# A nanobody against a bacterial pyrimidine/purine nucleoside phosphorylase

An arginine on a β-strand marked the binding site on this target, a bacterial pyrimidine/purine nucleoside phosphorylase. Arginine offers a partner both a charged, hydrogen-bonding tip and a long stem to lie against, and here it shared the site with several phenylalanines.

Target sequence: MSDKFDNVSVGKKANVFFDGKCVSHSVFFPDGSRKTVGVILPGSQLTFNVGAPELMEITSGTCDVKIAGEAAFKTYTAGTSFKVAENGSFDIHAKDEVNYVCSFG

Starting nanobody (VHH) sequence: QVQLVESGGGLVQAGGSLRLSCAASGSIGSEDIVGWYRQAPGKQRELVAAILTVDFITYADSVKGRFTISRDNAKNTVYLQMNSLKPGDTAVYYCNLKAGADYSQYDYWGQGTQVTVSS

In silico complex, binder last:
């Protein structure tokens, strides 16, 4: 997993959610796709409701995630990922500072 | 809940031109990606062109130099100018909007418009 994206356009205004507990930027790729790169602050317990299907890749930190419809929370760390179905949701509990890349579609 | 309506398709001879339009029922934002996809019978839908800004546009290799995508955000409309058309361009063309919504994204599709290129 590369530390950087090359040849992208970045939205200058941050996306700020959950009273500042989650902050991200939109990143636009030459293949016509969009991702977000973001951070969830330590101790946050958040519920995300998604539109398009998502791939959440954890790039640093540790979190527990429960995807709606699944029985239990599962732990994710740097280099791990989870998928969320179209119009799905997930709960995420950040144990420390969690960085991620979210892909859509 | 955006509706996309394509128009401008039809029958054209090889070497001819067509201009497709896609009208959106709501605002197209500056961080929304708008594009055209096409699907020929028995084939998978494929990207033709996508535009974020005039300086950030994607074209399929098969249409480069022949097709031009543009957007008019004031009119909530996206265009595809198709020149030097070939029989292989025959397909249903679909407008697509990838609308960013904070931490999510919503993808919208039109119903499609038929383009038929005769030899």
């Amino acid at each position: 997993m590369s530390d950087k994206f090359d040849n992208v356009s970045v939205g200058k205004k941050a996306n700020v959610f959950f009273d500042g507990k989650c902050v991200s930027h939109s990143v636009f790729f030459p293949d016509g796709s969009r991702k977000t790169v973001g951070v969830i602050l330590p101790g946050s317990q958040l519920t995300f409701n998604v539109g398009a299907p998502e791939l959440m890749e954890i790039t640093s930190g540790t979190c527990d995630v429960k995807i709606a419809g699944e029985a239990a929370f599962k732990t994710y760390t740097a280099g791990t990922s989870f998928k969320v179905a179209e119009n799905g949701s997930f709960d995420i509990h950040a144990k420390d500072e969690v960085n991620y890349v979210c892909s859509f579609g | 809940q955006v509706q996309l309506v394509e128009s401008g398709g039809g029958l054209v001879q090889a070497g001819g031109s067509l201009r497709l339009s896609c009208a959106a029922s709501g605002s197209i934002g500056s961080e929304d990606i708008v594009g055209w996809y096409r699907q020929a019978p028995g084939k998978q839908r494929e990207l033709v062109a996508a535009i974020l800004t005039v300086d950030f546009i994607t074209y399929a290799d098969s249409v480069k130099g022949r097709f031009t995508i543009s957007r008019d955000n004031a009119k909530n409309t996206v265009y595809l100018q198709m020149n030097s058309l070939k029989p292989g361009d025959t397909a249903v063309y679909y407008c697509n909007l990838k609308a960013g919504a904070d931490y999510s994204q919503y993808d919208y599709w039109g119903q499609g418009t038929q383009v038929t290129v005769s030899s």

All structures, and all judgments of whether a replacement helped, harmed or preserved binding, were computed rather than measured. Numbering runs sequentially along each chain, not by an antibody scheme. Each variant was built on the best design so far, called the incumbent, and compared with it.

In the starting model, the binder's CDR1 and CDR2 loops covered the target's surface around F28. CDR3 reached the arginine, target R34, along with target F17, F18, F104 and the stretch from F48 to A52.

## CDR3 and the neighbouring CDR1

Variant 1 carried D107E, at a CDR3 aspartate that only grazed target A52. With this replacement installed, the nanobody was predicted to be an inferior binder, and the starting design was kept. The glutamate found no lasting contact, and the backbone of binder D102 lost its hydrogen bond to target R34. The longer side chain may have shifted the loop despite keeping the same charge.

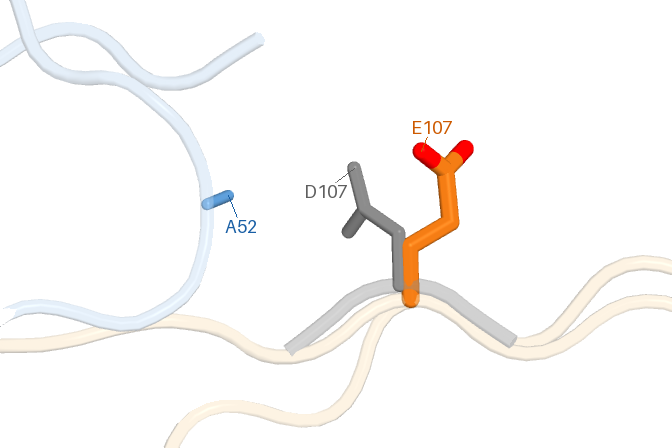
D107E beside target A52, with the old side chain in gray, the new one in orange and the target in blue. Throughout, dashed lines are the polar contacts of just the one model drawn; the text goes by what most predictions agree on, which may be fewer bonds.

Variant 2 combined G29R + E31N + G100W. In CDR1, G29 had no regular partner and E31 rested against target F28, while G100 in CDR3 just brushed target R34. When these replacements were introduced, predicted binding improved greatly, and the variant became the incumbent.

The new tryptophan lay against target N15, R34, T36 and F104 and hydrogen-bonded to N15. Binder N31 bonded through its backbone to target R34, while binder R29 stayed free of the target. Binder D102 and S104 gave up their backbone bonds to that arginine, and D102 left target F17. A broad indole ring plausibly filled space that glycine had left empty, although this variant alone could not apportion the credit.

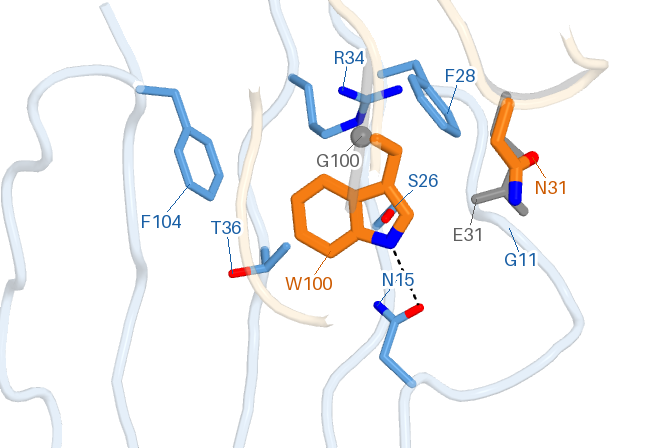
G100W and E31N among target residues including N15, F28, R34, T36 and F104.

Variant 3 carried Q105L. This CDR3 glutamine had hydrogen-bonded to target R34, leaned on target F104 and paired backbone to backbone with target A52. The target was predicted to find the variant a far looser partner, so the glutamine stayed. Leucine preserved the other contacts but could not bond to the arginine, and binder S104 switched its hydrogen bond from the backbone of target G51 to that of N49. The missing amide was the likely cause.

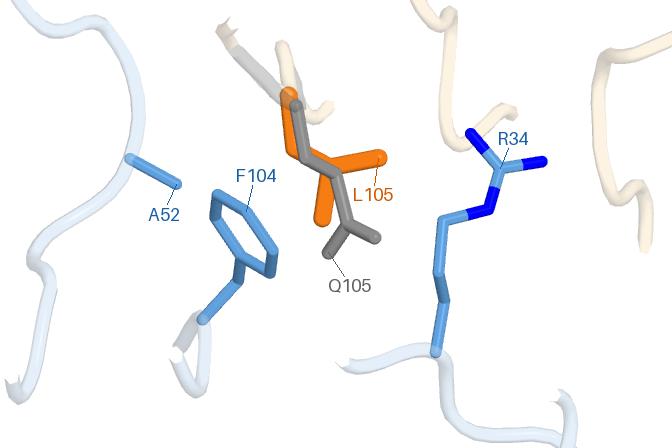
Q105L with target R34, A52 and F104.

Variant 4 carried Y103P. The tyrosine had touched target F17, F18, F48 and N49 and hydrogen-bonded to the N49 backbone. The calculation placed this variant about level with the incumbent, which was retained. Proline met only target F17 and F48, while binder D102 regained contact with F17. A compact nonpolar ring against these phenylalanines seemed sufficient, perhaps with help from the neighbouring contact.

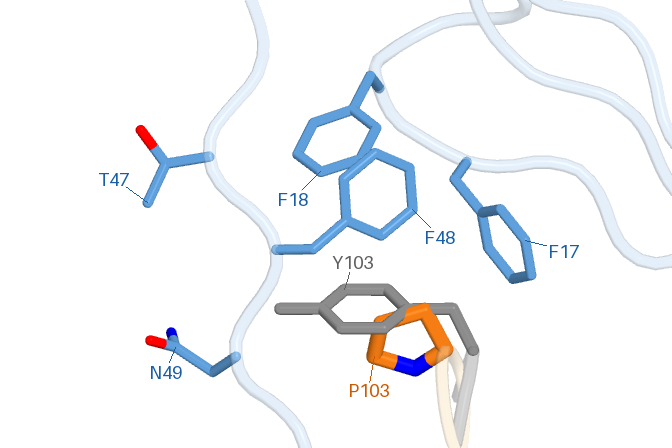
Y103P with target F17, F18, F48 and N49.

Variant 5 carried S104N, at a serine hydrogen-bonded to the backbone of target G51. It was predicted to be a much weaker hit than the incumbent and was dropped. Asparagine bonded to the backbones of target N49 and G51 and touched V50, and binder D102 again met target F17. However, binder N31 lost its bond to target R34, and binder W100 drew away from target T36. Accommodating the larger side chain may have disturbed more valuable contacts elsewhere.

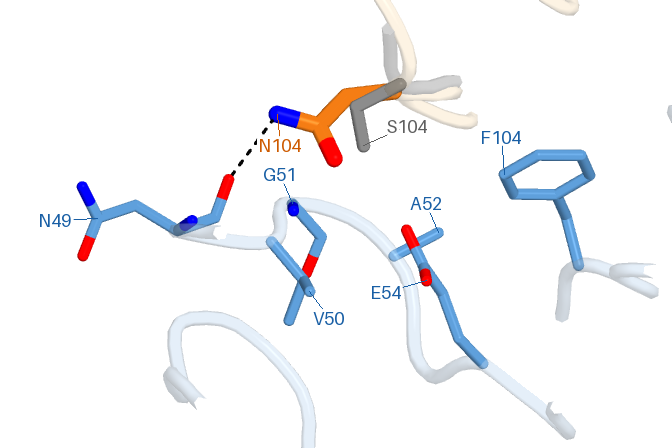
S104N beside target N49, V50, G51 and A52.

## The surface around target F28 and the base of CDR3

Variant 6 combined I33R + F56L + K98Y. Binder I33 had lain against target F28 and R34, binder F56 against target S9 and F28, and binder K98 had skimmed target G32 and R34. In the prediction, this variant appeared to bind far less tightly, and it was discarded. It could not be placed reliably on the target, so its contacts were unknown. Putting an arginine near target R34 may have caused repulsion, but no replacement was isolated.

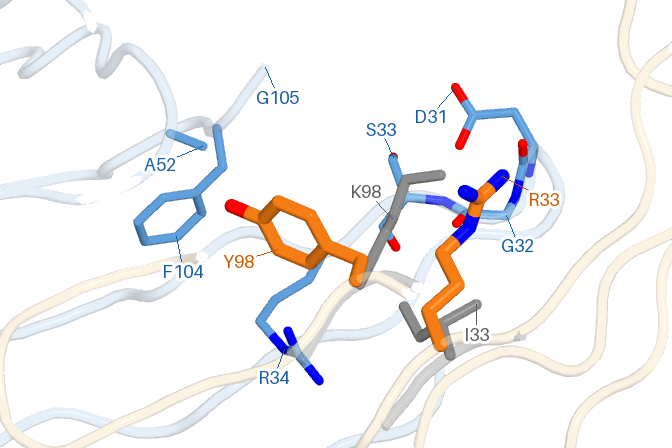
I33R and K98Y, laid onto the earlier design's pose, near target G32, S33, R34 and F104.

Variant 7 changed the same positions, with the same prior contacts, through I33V + F56P + K98D. With these installed, the nanobody was expected to be a far inferior binder, and the incumbent stood. Again no dependable complex emerged. Smaller side chains over target F28, a proline constraint in CDR2 and a charge reversal were all possible causes.

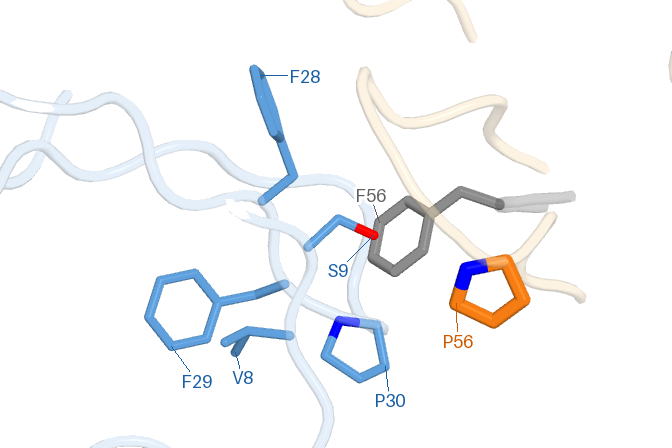
F56P, laid onto the earlier design's pose, with target S9, F28, F29 and P30.

## Along CDR3 and across the loops

Variant 8 carried Y103E, replacing the tyrosine that sat among target F17, F18 and F48. Its introduction sharply weakened predicted binding, and it was not kept. Glutamate still touched target F17 and F48 and gained a hydrogen bond to target Y100, while binder S104 bonded to the target's N49 backbone. Binder N31, T58 and W100 lost contacts with target R34, P30 and T36, respectively. Since proline had been tolerated, the problem was probably a charge in a nonpolar patch more than the loss of the aromatic ring.

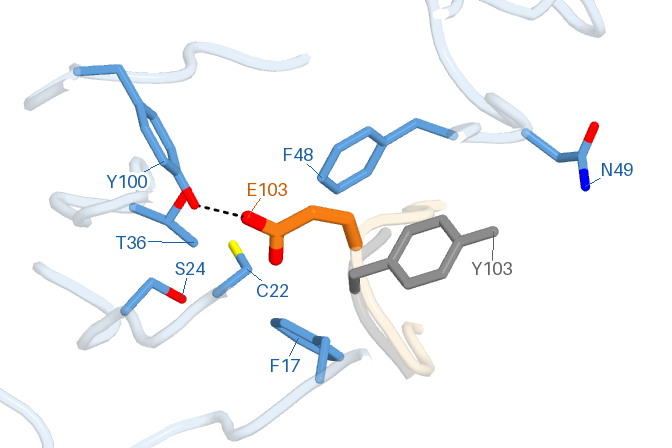
Y103E with target F17, F48, N49 and Y100.

Variant 9, N31E + W100G + A101R, restored two starting residues and changed an alanine that had no persistent contact. Binder N31 had bonded to target R34, and binder W100 had covered target N15, R34, T36 and F104. The model made this a much looser partner for the target, with no trustworthy placement, and it was set aside. The result fitted an important role for the tryptophan, though the other replacements could have contributed.

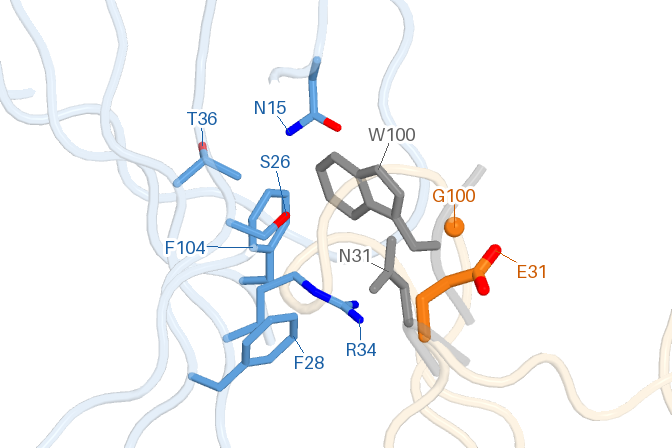
W100G and N31E, laid onto the earlier design's pose, with target N15, F28, R34, T36 and F104.

Variant 10 carried D107Y, where the aspartate lightly touched target A52 and G105. Computation ranked it below the incumbent, so the aspartate remained. Tyrosine settled against both residues and hydrogen-bonded to the backbone of target F104, and binder Q105 added contact with target R34. These gains did not explain the decline. As glutamate had also fared worse, the position may have suited a short side chain.

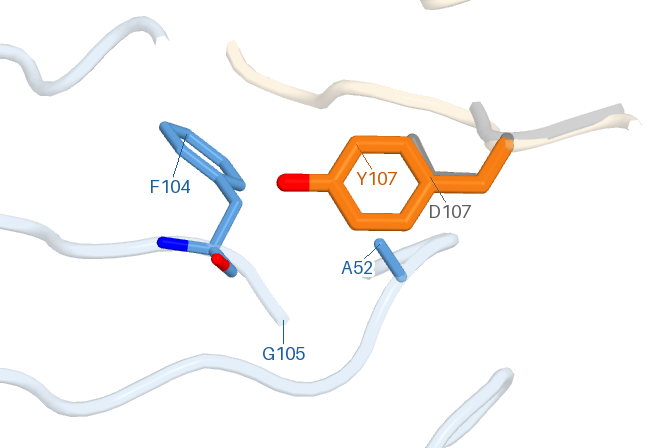
D107Y with target A52, F104 and G105.

Variant 11 combined I33T + F56V + Q105Y. Binder I33 and F56 had both rested on target F28, and the binder's Q105 amide had bonded to target R34. The variant was a far weaker predicted hit and was dropped. Binder Y105 lay against target A52 and F104 without bonding to the arginine, while binder V56 still reached target S9 and F28. Binder T33, N31 and L52 formed new hydrogen bonds to target R34, but binder W100 lost packing against target N15 and T36, as did binder T58 against target P30. The new bonds apparently could not compensate.

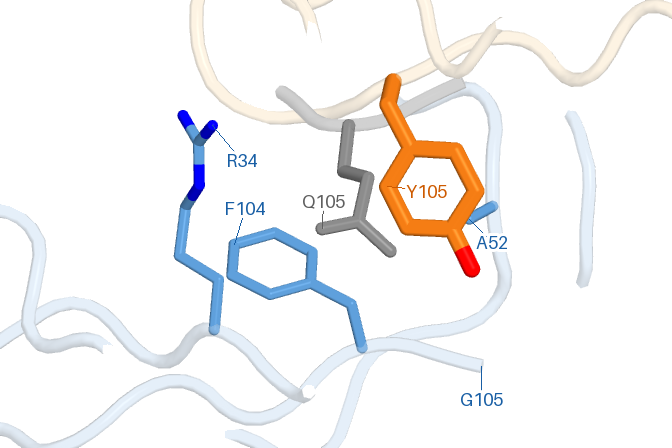
Q105Y with target R34, A52, F104 and G105.

Variant 12 combined D32E + T58S + Y103S. Binder D32 had grazed target R34, binder T58 had touched target P30 and D31 and bonded to the P30 backbone, and binder Y103 had occupied the phenylalanine patch. The modelled nanobody appeared to bind much less tightly and was not kept. Its position was too uncertain to assign contacts. Trimming side chains to serine in separate loops may have removed too much nonpolar surface.

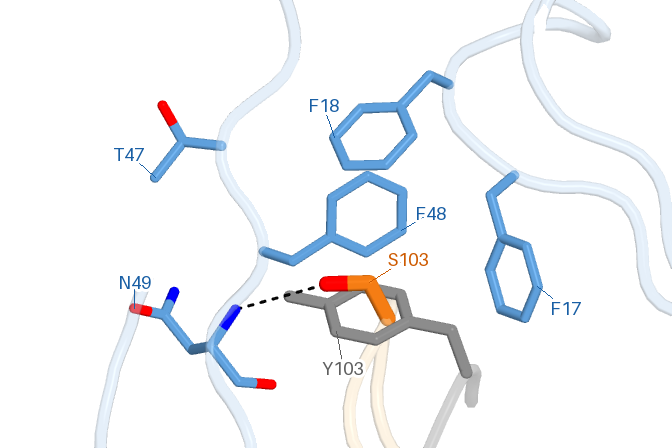
Y103S with target F17, F18, F48 and N49.

## The CDR1 rim and the surface around target R34

Variant 13 carried S30D, at a CDR1 serine with no sustained target contact. With it installed, the nanobody was predicted to be a superior binder and became the incumbent. Aspartate made no sustained contact either, so direct interactions did not explain the gain. A longer-range electrostatic effect or a change in loop shape was possible.

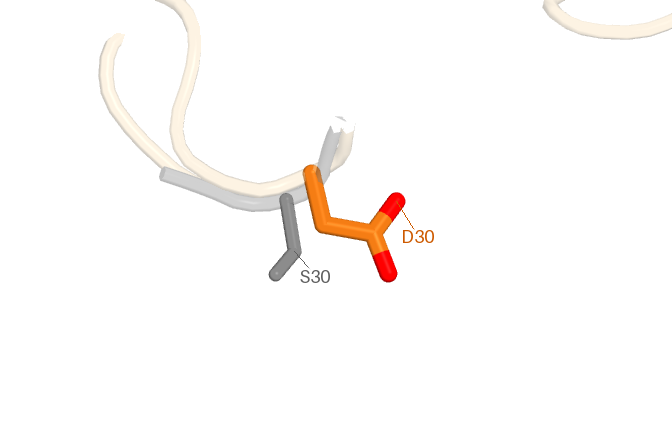
S30D, with no target residue close enough to be drawn.

Variant 14 carried W100E. In the new incumbent, the tryptophan still lay against target N15, R34, T36 and F104. When glutamate was introduced, computed binding weakened greatly, and the tryptophan was retained. Glutamate touched only target R34, forming a salt bridge, and binder N31 lost its backbone bond to that arginine. Pairing the charges seemed a poor substitute for covering the surface.

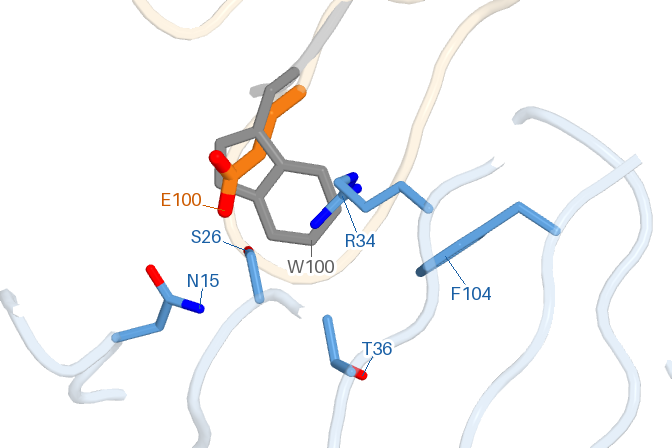
W100E with target N15, R34, T36 and F104.

Variant 15 replaced the same tryptophan through W100N. The target was expected to find this a far looser partner too, and the incumbent stood. Asparagine touched and hydrogen-bonded to target R34 alone, and the bond from binder N31 again disappeared. Similar results with charged and neutral polar residues suggested that the ring's breadth mattered, and that G100W had contributed substantially in variant 2.

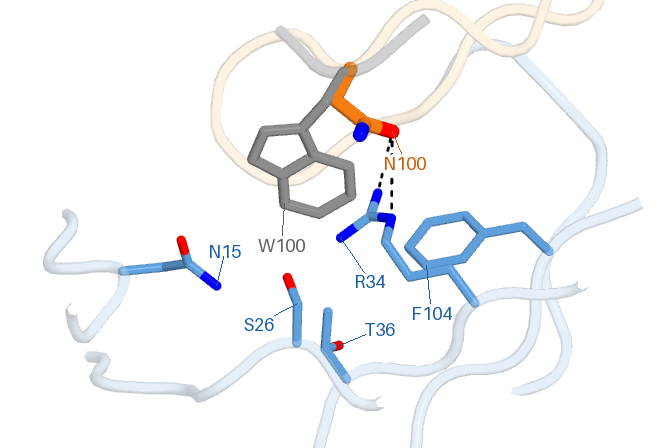
W100N with target N15, R34, T36 and F104.

## CDR2, CDR3 and the turn near target G32

Variant 16 carried L52Y, at a CDR2 leucine resting on target F28 and G32. The prediction placed it roughly level with the incumbent, and leucine was kept. Tyrosine preserved those contacts and bonded to the backbones of target F29 and G32. Binder Y37 gained a bond to target D31, and binder L47 and K98 engaged target G32, but binder T58 lost its hold on target P30. Gains and losses probably cancelled.

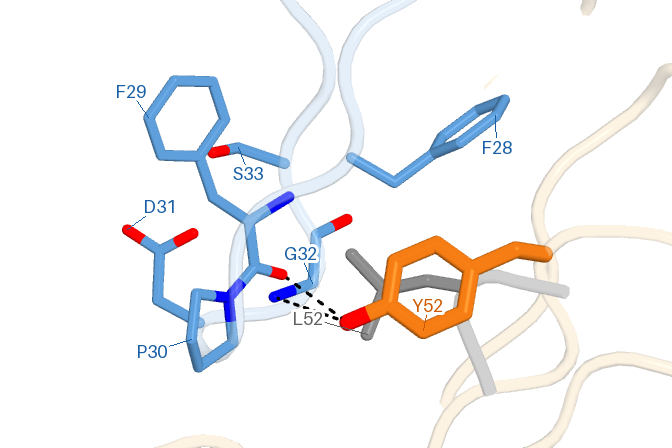
L52Y beside the target segment from F28 to S33.

Variant 17 combined I33E + Y103I + Q105M. Binder I33 had met target F28 and R34, binder Y103 the phenylalanine patch, and binder Q105 target R34, A52 and F104. The variant was computed to be a much weaker hit and was discarded, with no reliable binding geometry. Methionine, like leucine, lacks glutamine's amide, and glutamate may have suited target F28 poorly, but the effects could not be separated.

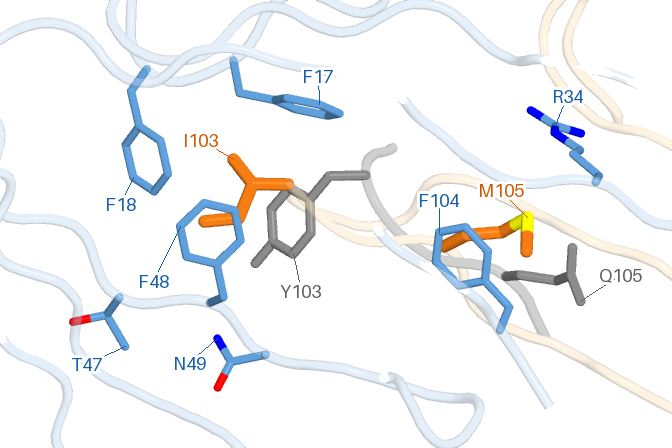
Y103I and Q105M with target F17, F18, R34, F48 and F104.

Variant 18 carried K98P, at the lysine that made glancing contact with target G32 and R34. In the calculation, the nanobody appeared to bind far less tightly, and the lysine stayed. No credible complex was obtained. Because the original contacts were so slight, proline may instead have distorted the backbone leading into CDR3.

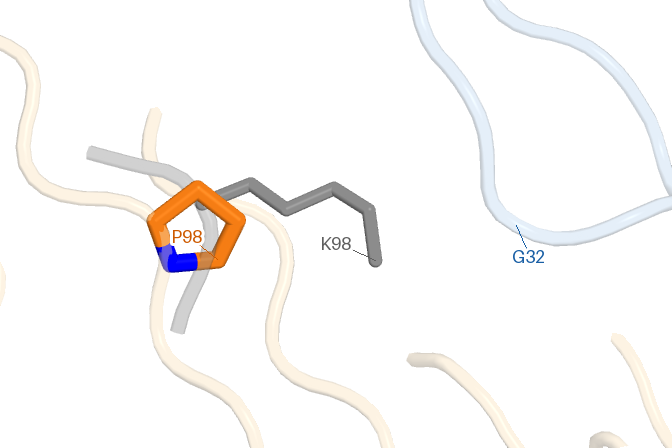
K98P, laid onto the earlier design's pose, near target G32.

## The whole interface

The best design carried G29R + S30D + E31N + G100W. It was predicted to bind far better than the starting nanobody, and its interface was modelled with confidence.

Final sequence: QVQLVESGGGLVQAGGSLRLSCAASGSIRDNDIVGWYRQAPGKQRELVAAILTVDFITYADSVKGRFTISRDNAKNTVYLQMNSLKPGDTAVYYCNLKAWADYSQYDYWGQGTQVTVSS

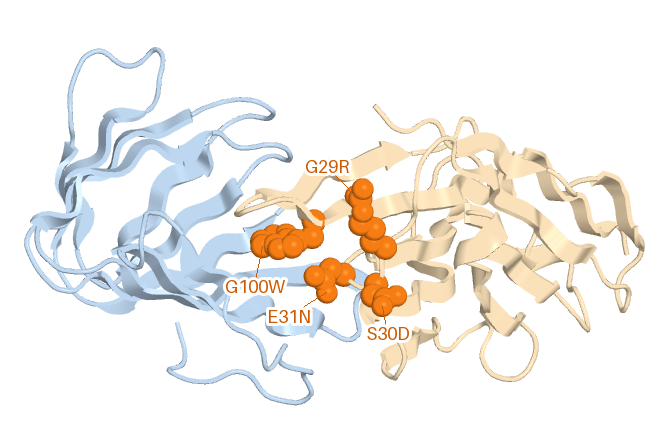
The final complex, with the target in pale blue, the binder in pale orange and the side chains that differ from the start as orange spheres.

The predictions favored a binder that surrounded target R34 with both packing and hydrogen bonds. This meant a broad aromatic side chain at binder position 100, spanning target N15, R34, T36 and F104, and a glutamine at 105 to bond to the arginine. Binder position 103 suited tyrosine or proline against target F17 and F48. Serine was preferred at binder position 104, and aspartate at 30 and 107.

Over target F28, the favored design kept nonpolar I33 and F56, with T58 at target P30, although these binder residues were changed only in combinations. Either leucine or tyrosine served at binder position 52.

The predictions disfavored smaller polar residues at binder position 100, glutamate at 103, loss of the amide at 105, larger side chains at 104 or 107, and proline at 98. They also gave little reward for extra hydrogen bonds when existing packing was lost in the exchange.